# Fitting a nanobody to the helix and strand of a KTSC domain

A surface that mixes oily side chains with exposed hydrogen-bonding groups poses a double problem: a binder must cover the former without stripping the latter of their partners. The site considered here, on a KTSC domain-containing protein from Agrilactobacillus composti, is such a surface, with a partly hydrophobic helix beside a largely polar strand.

Target sequence, possibly one domain of the protein: MIQLIELKLLSQSGNIVTYEFIVESEQRGQVQYNFESGQYRVEQQTITKYPTSYLVHLIAKLAEFSNLNQFPNSYTIAWY

Starting nanobody: EVQLVESGGGLVQAGGSLRLSCAASGFTFDVIIMTWYRQAPGKEREWVAAIDEDGYAAYADSVKGRFTISRDNSKNTVYLQMNSLKPEDTAVYYCNVLANISKDIYEQYWGQGTQVTVSS

Backbone model:
């Protein structure tokens, strides 16, 4: 079974990118990521439905985007 | 008040090993993800590895197979076992905690860092 997080770039201002993320096409959140400092802030509905491994995957992917200095307008994080 | 204290850094020869620790204290809310970052002089801060409260871990490609992250929830402490160290691993290593501070908001907290120096 493949798990998914869908990302959509909402804005990029200065050193901060803001992504909307959608867990399993169901639960929405936002993440602000400062690609100069590595600081980020995650906002989402209180979750009792999805394990925190989803946040690990989100953070790891944003770190990858930062290393590549490429912030796609949309992306689907997938793992099994 | 919230404190993150890194320890275990030092000077080591290439091919050697070090184990870093970060003890988190003063948190009145859930510590969700503990993360190691590193920063070499003149470079941007690099994410290294993260682990959630259930022990699910992820690693940067540059350290996979060499570094292992683990945590002890009873002590709110995260560890980074660093094996097969290379000069390129030389950096200040920072501990980071993602905490759920209110219903739907998560915030990061940072430690002050511990120096790791790998000589050839």
């Amino acid at each position: 079974m493949i798990q998914l997080i869908e990302l959509k770039l909402l804005s990029q201002s200065g050193n901060i990118v803001t992504y909307e993320f959608i867990v399993e096409s169901e639960q929405r959140g936002q993440v602000q990521y400062n690609f100069e400092s590595g600081q980020y802030r995650v906002e989402q509905q209180t979750i009792t439905k999805y394990p925190t491994s989803y946040l690990v995957h989100l953070i790891a992917k944003l770190a990858e985007f930062s290393n590549l200095n490429q912030f796609p307008n949309s992306y689907t994080i997938a793992w099994y | 008040e919230v404190q993150l204290v890194e320890s275990g850094g030092g000077l080591v020869q290439a091919g050697g090993s070090l184990r870093l620790s970060c003890a988190a204290s003063g948190f009145t809310f859930d510590v969700i993800i503990m993360t190691w970052y590193r920063q070499a002089p003149g470079k941007e801060r690099e994410w290294v590895a993260a682990i959630d409260e259930d022990g699910y871990a992820a690693y940067a490609d540059s350290v996979k197979g060499r570094f292992t992250i683990s945590r002890d929830n009873s002590k709110n402490t995260v560890y980074l076992q660093m094996n097969s160290l290379k000069p390129e691993d030389t950096a200040v290593y920072y501990c980071n905690v993602l905490a759920n501070i209110s219903k739907d908001i998560y915030e990061q907290y940072w430690g002050q860092g511990t120096q790791v120096t790998v000589s050839s």

Every structure and binding verdict here comes from computation, and none from experiment. Residues are numbered sequentially along each chain, without an antibody numbering scheme.

At the start, the nanobody's I32 and I33 (CDR1), W47 (framework), and D52 and Y56 (CDR2) cover the target helix from T52 to A63. Its L98, D104 and Q108 (CDR3) and W110 (framework) reach target Q39, Y40 and Q45. Each candidate is built on and compared with the baseline, the best design so far, and its substitutions are carried forward only where stated.

## D104Q/Y106K

In CDR3, D104 rests against target Q45, while Y106 only grazes target R41, V42 and L55. Replacing both is predicted to leave binding about the same. Q104 and K106 form main-chain hydrogen bonds with target Q44 and V42, respectively, and K106 lies against target L55. Such bonds need no particular side chain, and here they bring no evident net gain.

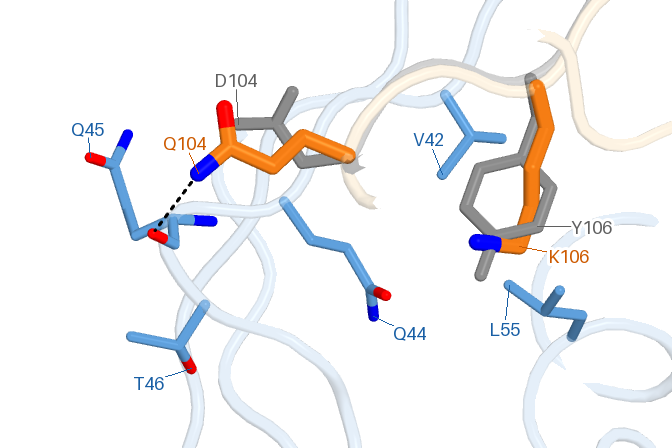
D104Q/Y106K beside target V42, Q44, Q45, T46 and L55, with old side chains gray, new ones orange and target residues blue. The close-ups each come from a single predicted structure, whose polar contacts are dashed; only those that persist from model to model count as bonds in the text.

## D52S

D52 in CDR2 hydrogen-bonds to target T52 and the backbone of target S53, and also touches target V56. With serine, predicted binding hardly moves. S52 contacts target T52 and S53 without either bond, while nanobody E44 now meets target E36. The aspartate's bonds may be dispensable, or their loss may be offset.

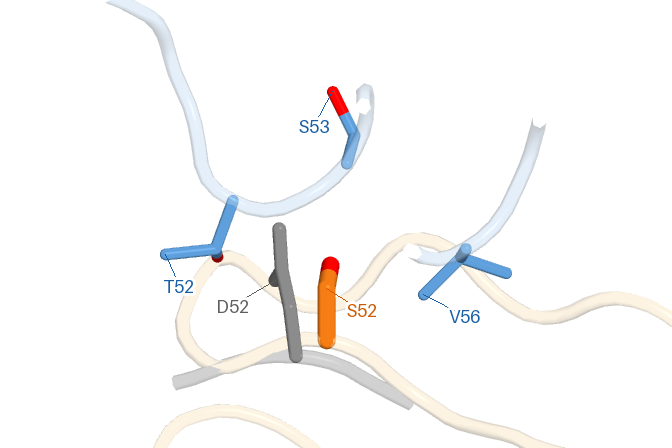
D52S with target T52, S53 and V56.

## N96H

N96, at the base of CDR3, makes only slight contact with target Y40. Histidine here is predicted to be neutral for binding. Its ring settles against that tyrosine, so added contact alone appears insufficient.

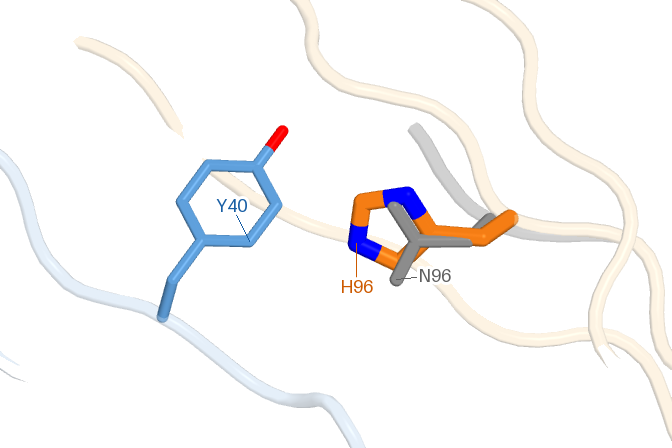
N96H next to target Y40.

## Q108Y

Q108 in CDR3 lies along target Q39 and Y40 and hydrogen-bonds to the latter's backbone. The tyrosine substitution is predicted to impair binding. Y108 keeps the same contacts, so they do not explain the result, although a large, rigid ring may fit less comfortably beside the strand.

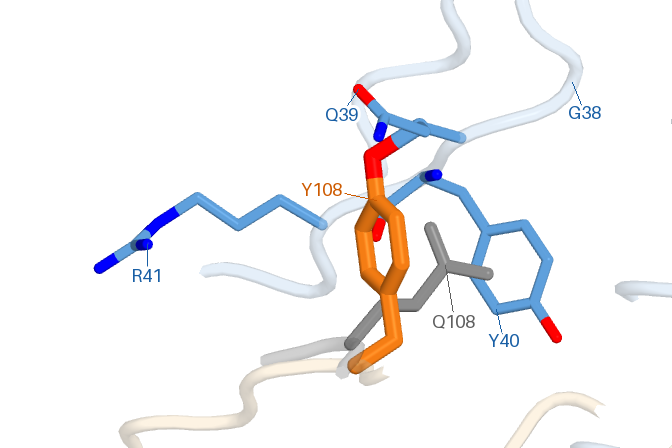
Q108Y alongside target G38, Q39, Y40 and R41.

## K103R

K103 in CDR3 has no consistent partner on the target. Arginine leaves predicted binding essentially unchanged. It finds no partner either, as is plausible for a swap that preserves charge and similar reach.

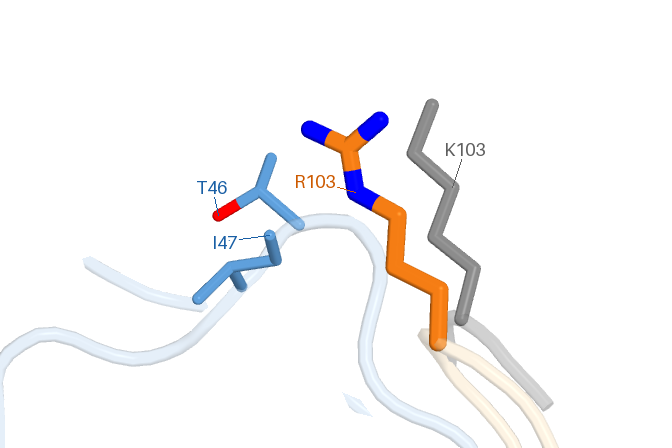
K103R with target T46 and I47.

## D52S/Y56S

This candidate places two serines in CDR2. D52 bonds to target T52 and S53, while Y56 covers target S53, V56 and H57 and hydrogen-bonds to the histidine. The pair is predicted to impair binding.

S52 touches only target T52, now also met by nanobody E53, and S56 touches only target S53. Because D52S alone is neutral, losing the tyrosine is the likely cause, though the two losses may compound.

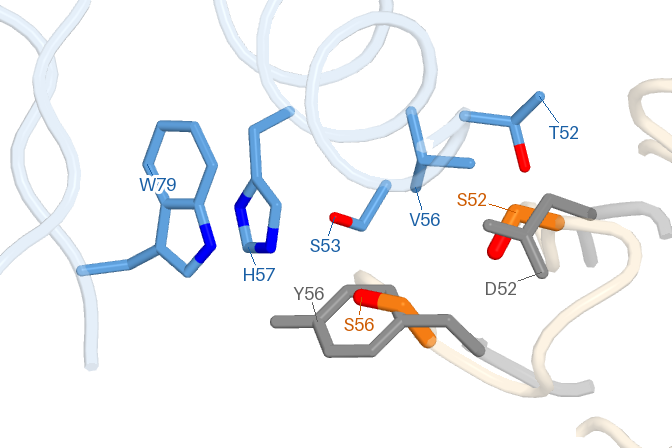
D52S/Y56S with target T52, S53, V56, H57 and W79.

## T35K/E53V

T35 in CDR1 makes no lasting target contact, and E53 in CDR2 just brushes target T52. Together the substitutions are predicted to impair binding. K35 hydrogen-bonds to target Y40 and touches target I59, V53 stays peripheral, and nanobody K103 gains contact with target I47. Burying a charge among hydrophobic side chains may cost more than the new bond returns, but neither substitution is tested alone.

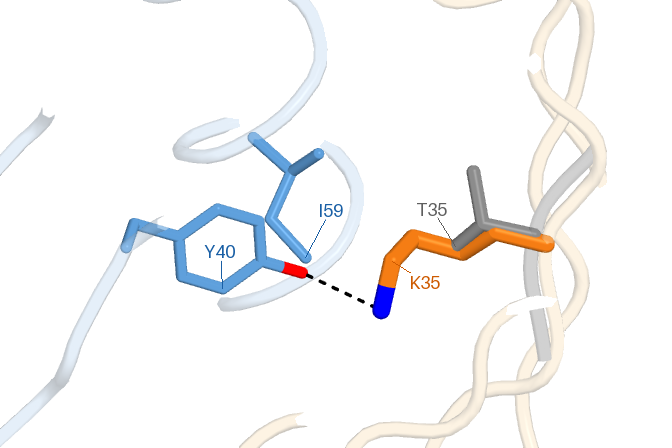
T35K with target Y40 and I59.

## D104L

The side chain at CDR3 position 104 changes from an aspartate, which touches only target Q45, to a leucine. This is predicted to improve binding greatly, and D104L enters the baseline.

L104 nestles against target Q44, T46 and I47 and forms a main-chain hydrogen bond with Q44. Nanobody I105 gains contact with target E43, while nanobody Q108 loses its bond to target Y40. Glutamine at 104 makes the same main-chain bond without benefit, albeit alongside Y106K, so leucine's nonpolar packing on the target loop is the likelier source of the gain.

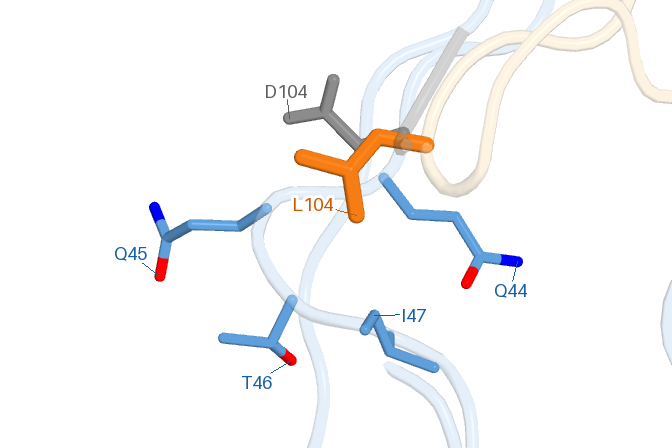
D104L with target Q44, Q45, T46 and I47.

## Y56H

Nanobody Y56 spans target S53, V56 and H57, with a hydrogen bond to H57. Histidine in its place is predicted to impair binding severely. H56 still bonds to target H57 but no longer reaches target V56, and contacts gained by nanobody D52, Q108 and W110 do not compensate. The hydrogen bond seems insufficient without the larger ring's coverage of the helix.

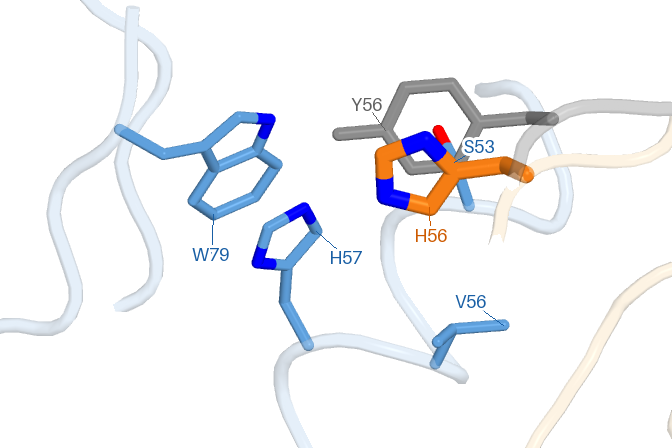
Y56H with target S53, V56, H57 and W79.

## I32T/Y56W

I32 in CDR1 leans on target T52, and nanobody Y56 supplies both ring packing and the bond to target H57. Changing the two is predicted to impair binding by a wide margin.

T32 still meets target T52, and W56 covers the same residues as tyrosine but lacks its hydrogen bond. Nanobody L104, Q108 and W110 gain contacts to no avail. The missing bond, the bulkier ring or the less hydrophobic residue at 32 could each contribute.

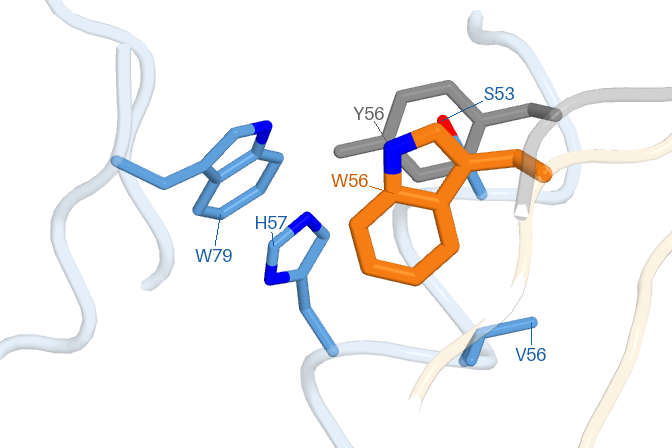
Y56W with target S53, V56, H57 and W79.

## N96Y

In the current baseline, nanobody N96 hydrogen-bonds to target Y40. Tyrosine here is predicted to impair binding sharply. The bond disappears, and Y96 only skims target Y40 and I59. Since histidine is tolerated on the earlier baseline, this position may accept a modest polar side chain yet lack room for tyrosine.

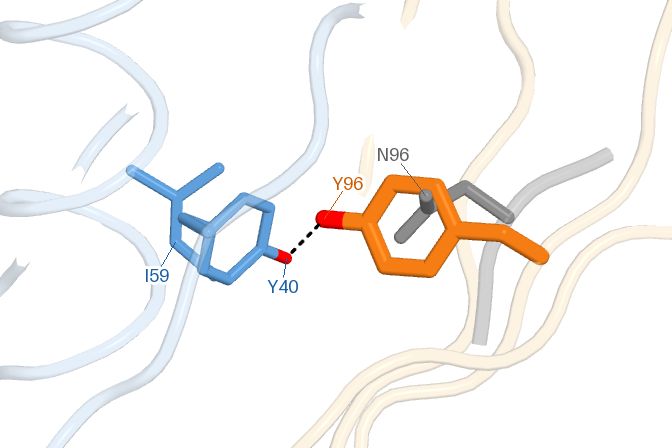
N96Y with target Y40 and I59.

## I33V/A58L

I33 in CDR1 sits on target L55 and V56, while A58 in CDR2 scarcely reaches target V56. Shrinking the first and enlarging the second is predicted to improve binding, and both substitutions join the baseline.

V33 contacts target V56 and I59, and L58 covers target V56 and H57. Nanobody D52, L98 and L104 also pick up target V56, I59 and Q45, respectively. Redistributing hydrophobic bulk probably matches the helix better, though the credit cannot be divided.

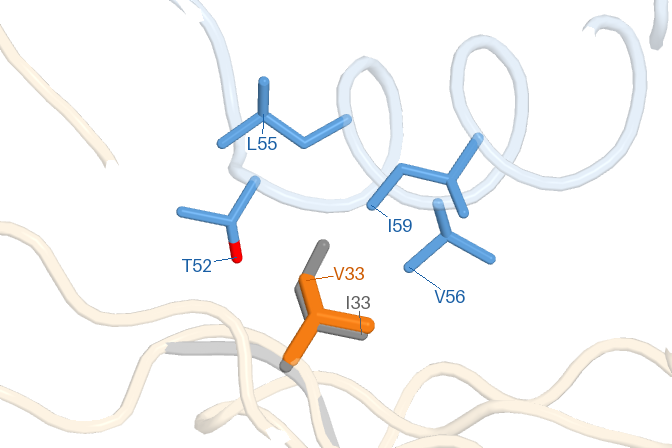
I33V with target T52, L55, V56 and I59.

## Y56F

Phenylalanine removes only the hydroxyl from nanobody Y56, the hydrogen-bond partner of target H57. The substitution is predicted to impair binding. F56 keeps its contacts with target S53, V56 and H57 but loses the bond, while nanobody Q108 regains its bond to target Y40. Taken with serine, histidine and tryptophan, this suggests that the position needs both ring coverage and a hydrogen bond, which only tyrosine supplies among those tried.

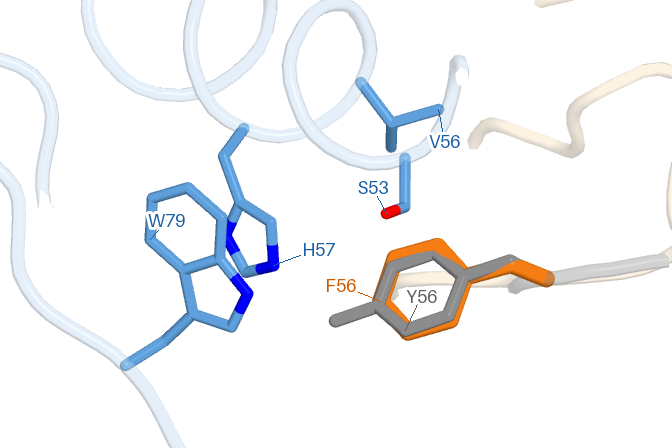
Y56F with target S53, V56, H57 and W79.

## L98V

L98 in CDR3 bridges strand and helix, touching target Y40, L55 and I59. Shortening it to valine is predicted to impair binding. V98 retains only target Y40. Nanobody V33 picks up target L55, but nanobody L104 and W110 lose target Q45 and G38, respectively. Leucine's extra reach appears necessary to fill this hydrophobic junction.

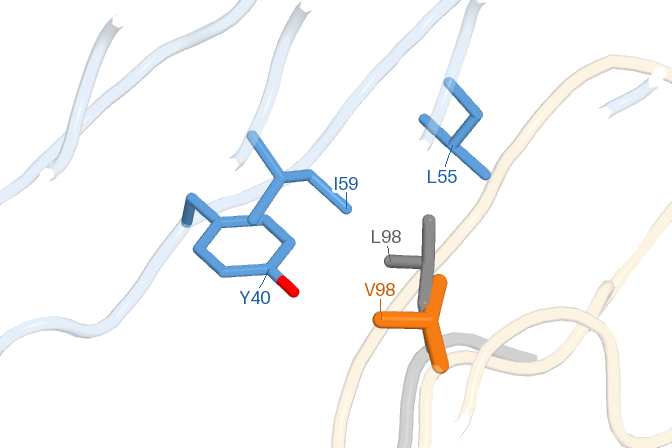
L98V with target Y40, L55 and I59.

## E53Q

Nanobody E53 has only glancing contact with target T52. Removing its charge makes no appreciable difference to predicted binding. Q53 stays just as marginal, which suggests that this charge matters little.

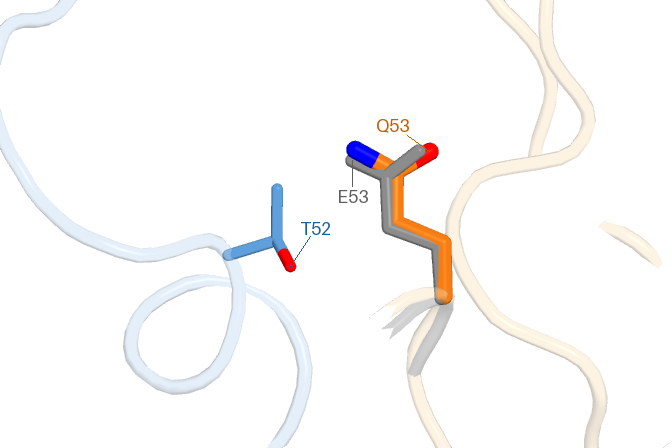
E53Q near target T52.

## I105V/E107T

In CDR3, I105 lies against target R41 and E43, and E107 forms a salt bridge with that arginine. Predicted binding holds level when both change. V105 keeps the same partners, T107 gives up the bridge and merely grazes target Y40, and nanobody K103 loses contact with target I47. The salt bridge may be worth little, as is common where water competes for charged groups.

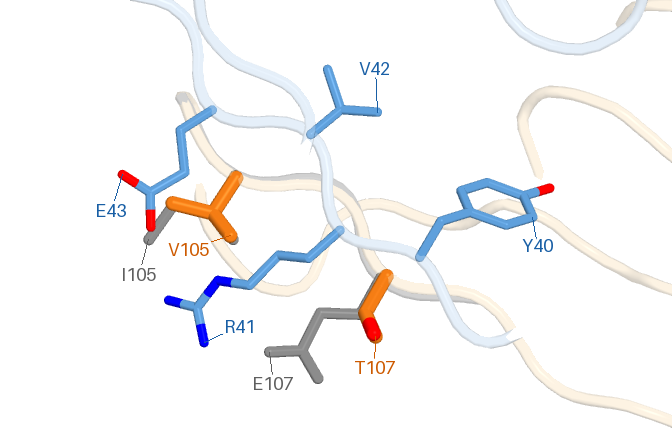
I105V/E107T with target Y40, R41, V42 and E43.

## Q108S

Nanobody Q108 now touches target Q39 and Y40 without its original hydrogen bond. Serine is predicted to improve binding, and Q108S is carried forward.

S108 hydrogen-bonds to target Q39 and to the backbone of target Y40, including a bond between the two main chains. Nanobody W110 gains a bond to the backbone of target S37, although nanobody L98 and K103 lose contact with target Y40 and I47, respectively. A small polar residue probably lets CDR3 draw closer to the strand, which also fits tyrosine's poor showing here.

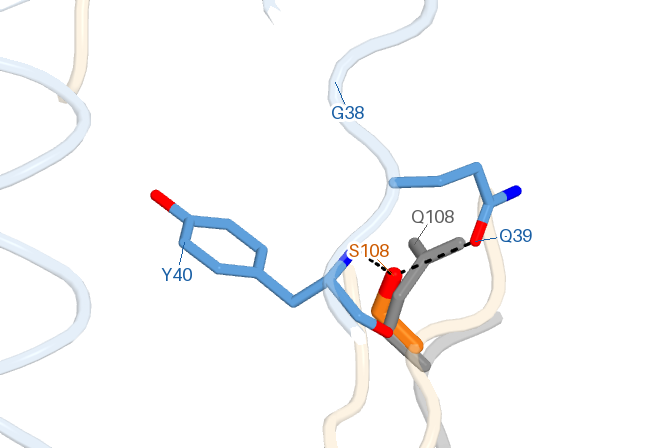
Q108S with target G38, Q39 and Y40.

## The design with I33V/A58L/D104L/Q108S

The best design overall carries these four substitutions, which together are predicted to improve binding greatly over the start. Its interface is modelled with confidence.

Final sequence: EVQLVESGGGLVQAGGSLRLSCAASGFTFDVIVMTWYRQAPGKEREWVAAIDEDGYALYADSVKGRFTISRDNSKNTVYLQMNSLKPEDTAVYYCNVLANISKLIYESYWGQGTQVTVSS

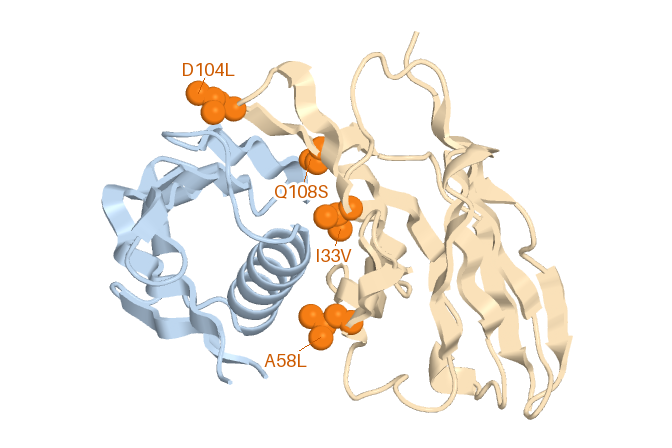
The whole final complex, with the target pale blue, the nanobody pale orange and the I33V/A58L/D104L/Q108S side chains as orange spheres.

## What this target wants from a binder

On the helix, the predictions favor well-fitted hydrophobic cover for target L55, V56 and I59. The nanobody provides it with leucine at 98 and the pairing of valine at 33 with leucine at 58, while its W47 covers target A60 and A63. Tyrosine is preferred at nanobody position 56, where it both covers the helix and hydrogen-bonds to target H57.

Along the strand, the predictions favor a CDR3 whose main chain pairs with target Y40, V42 and Q44. A small polar side chain suits nanobody position 108 at one end, and leucine suits 104 at the other, against target T46 and I47.

The predictions argue against replacing nanobody Y56, shortening L98, or placing tyrosine at 96 or 108, and less certainly against lysine at 35. They are largely indifferent to D52S, E53Q, K103R and I105V/E107T, which suggests that fit and backbone pairing count for more here than the nanobody's surface charges.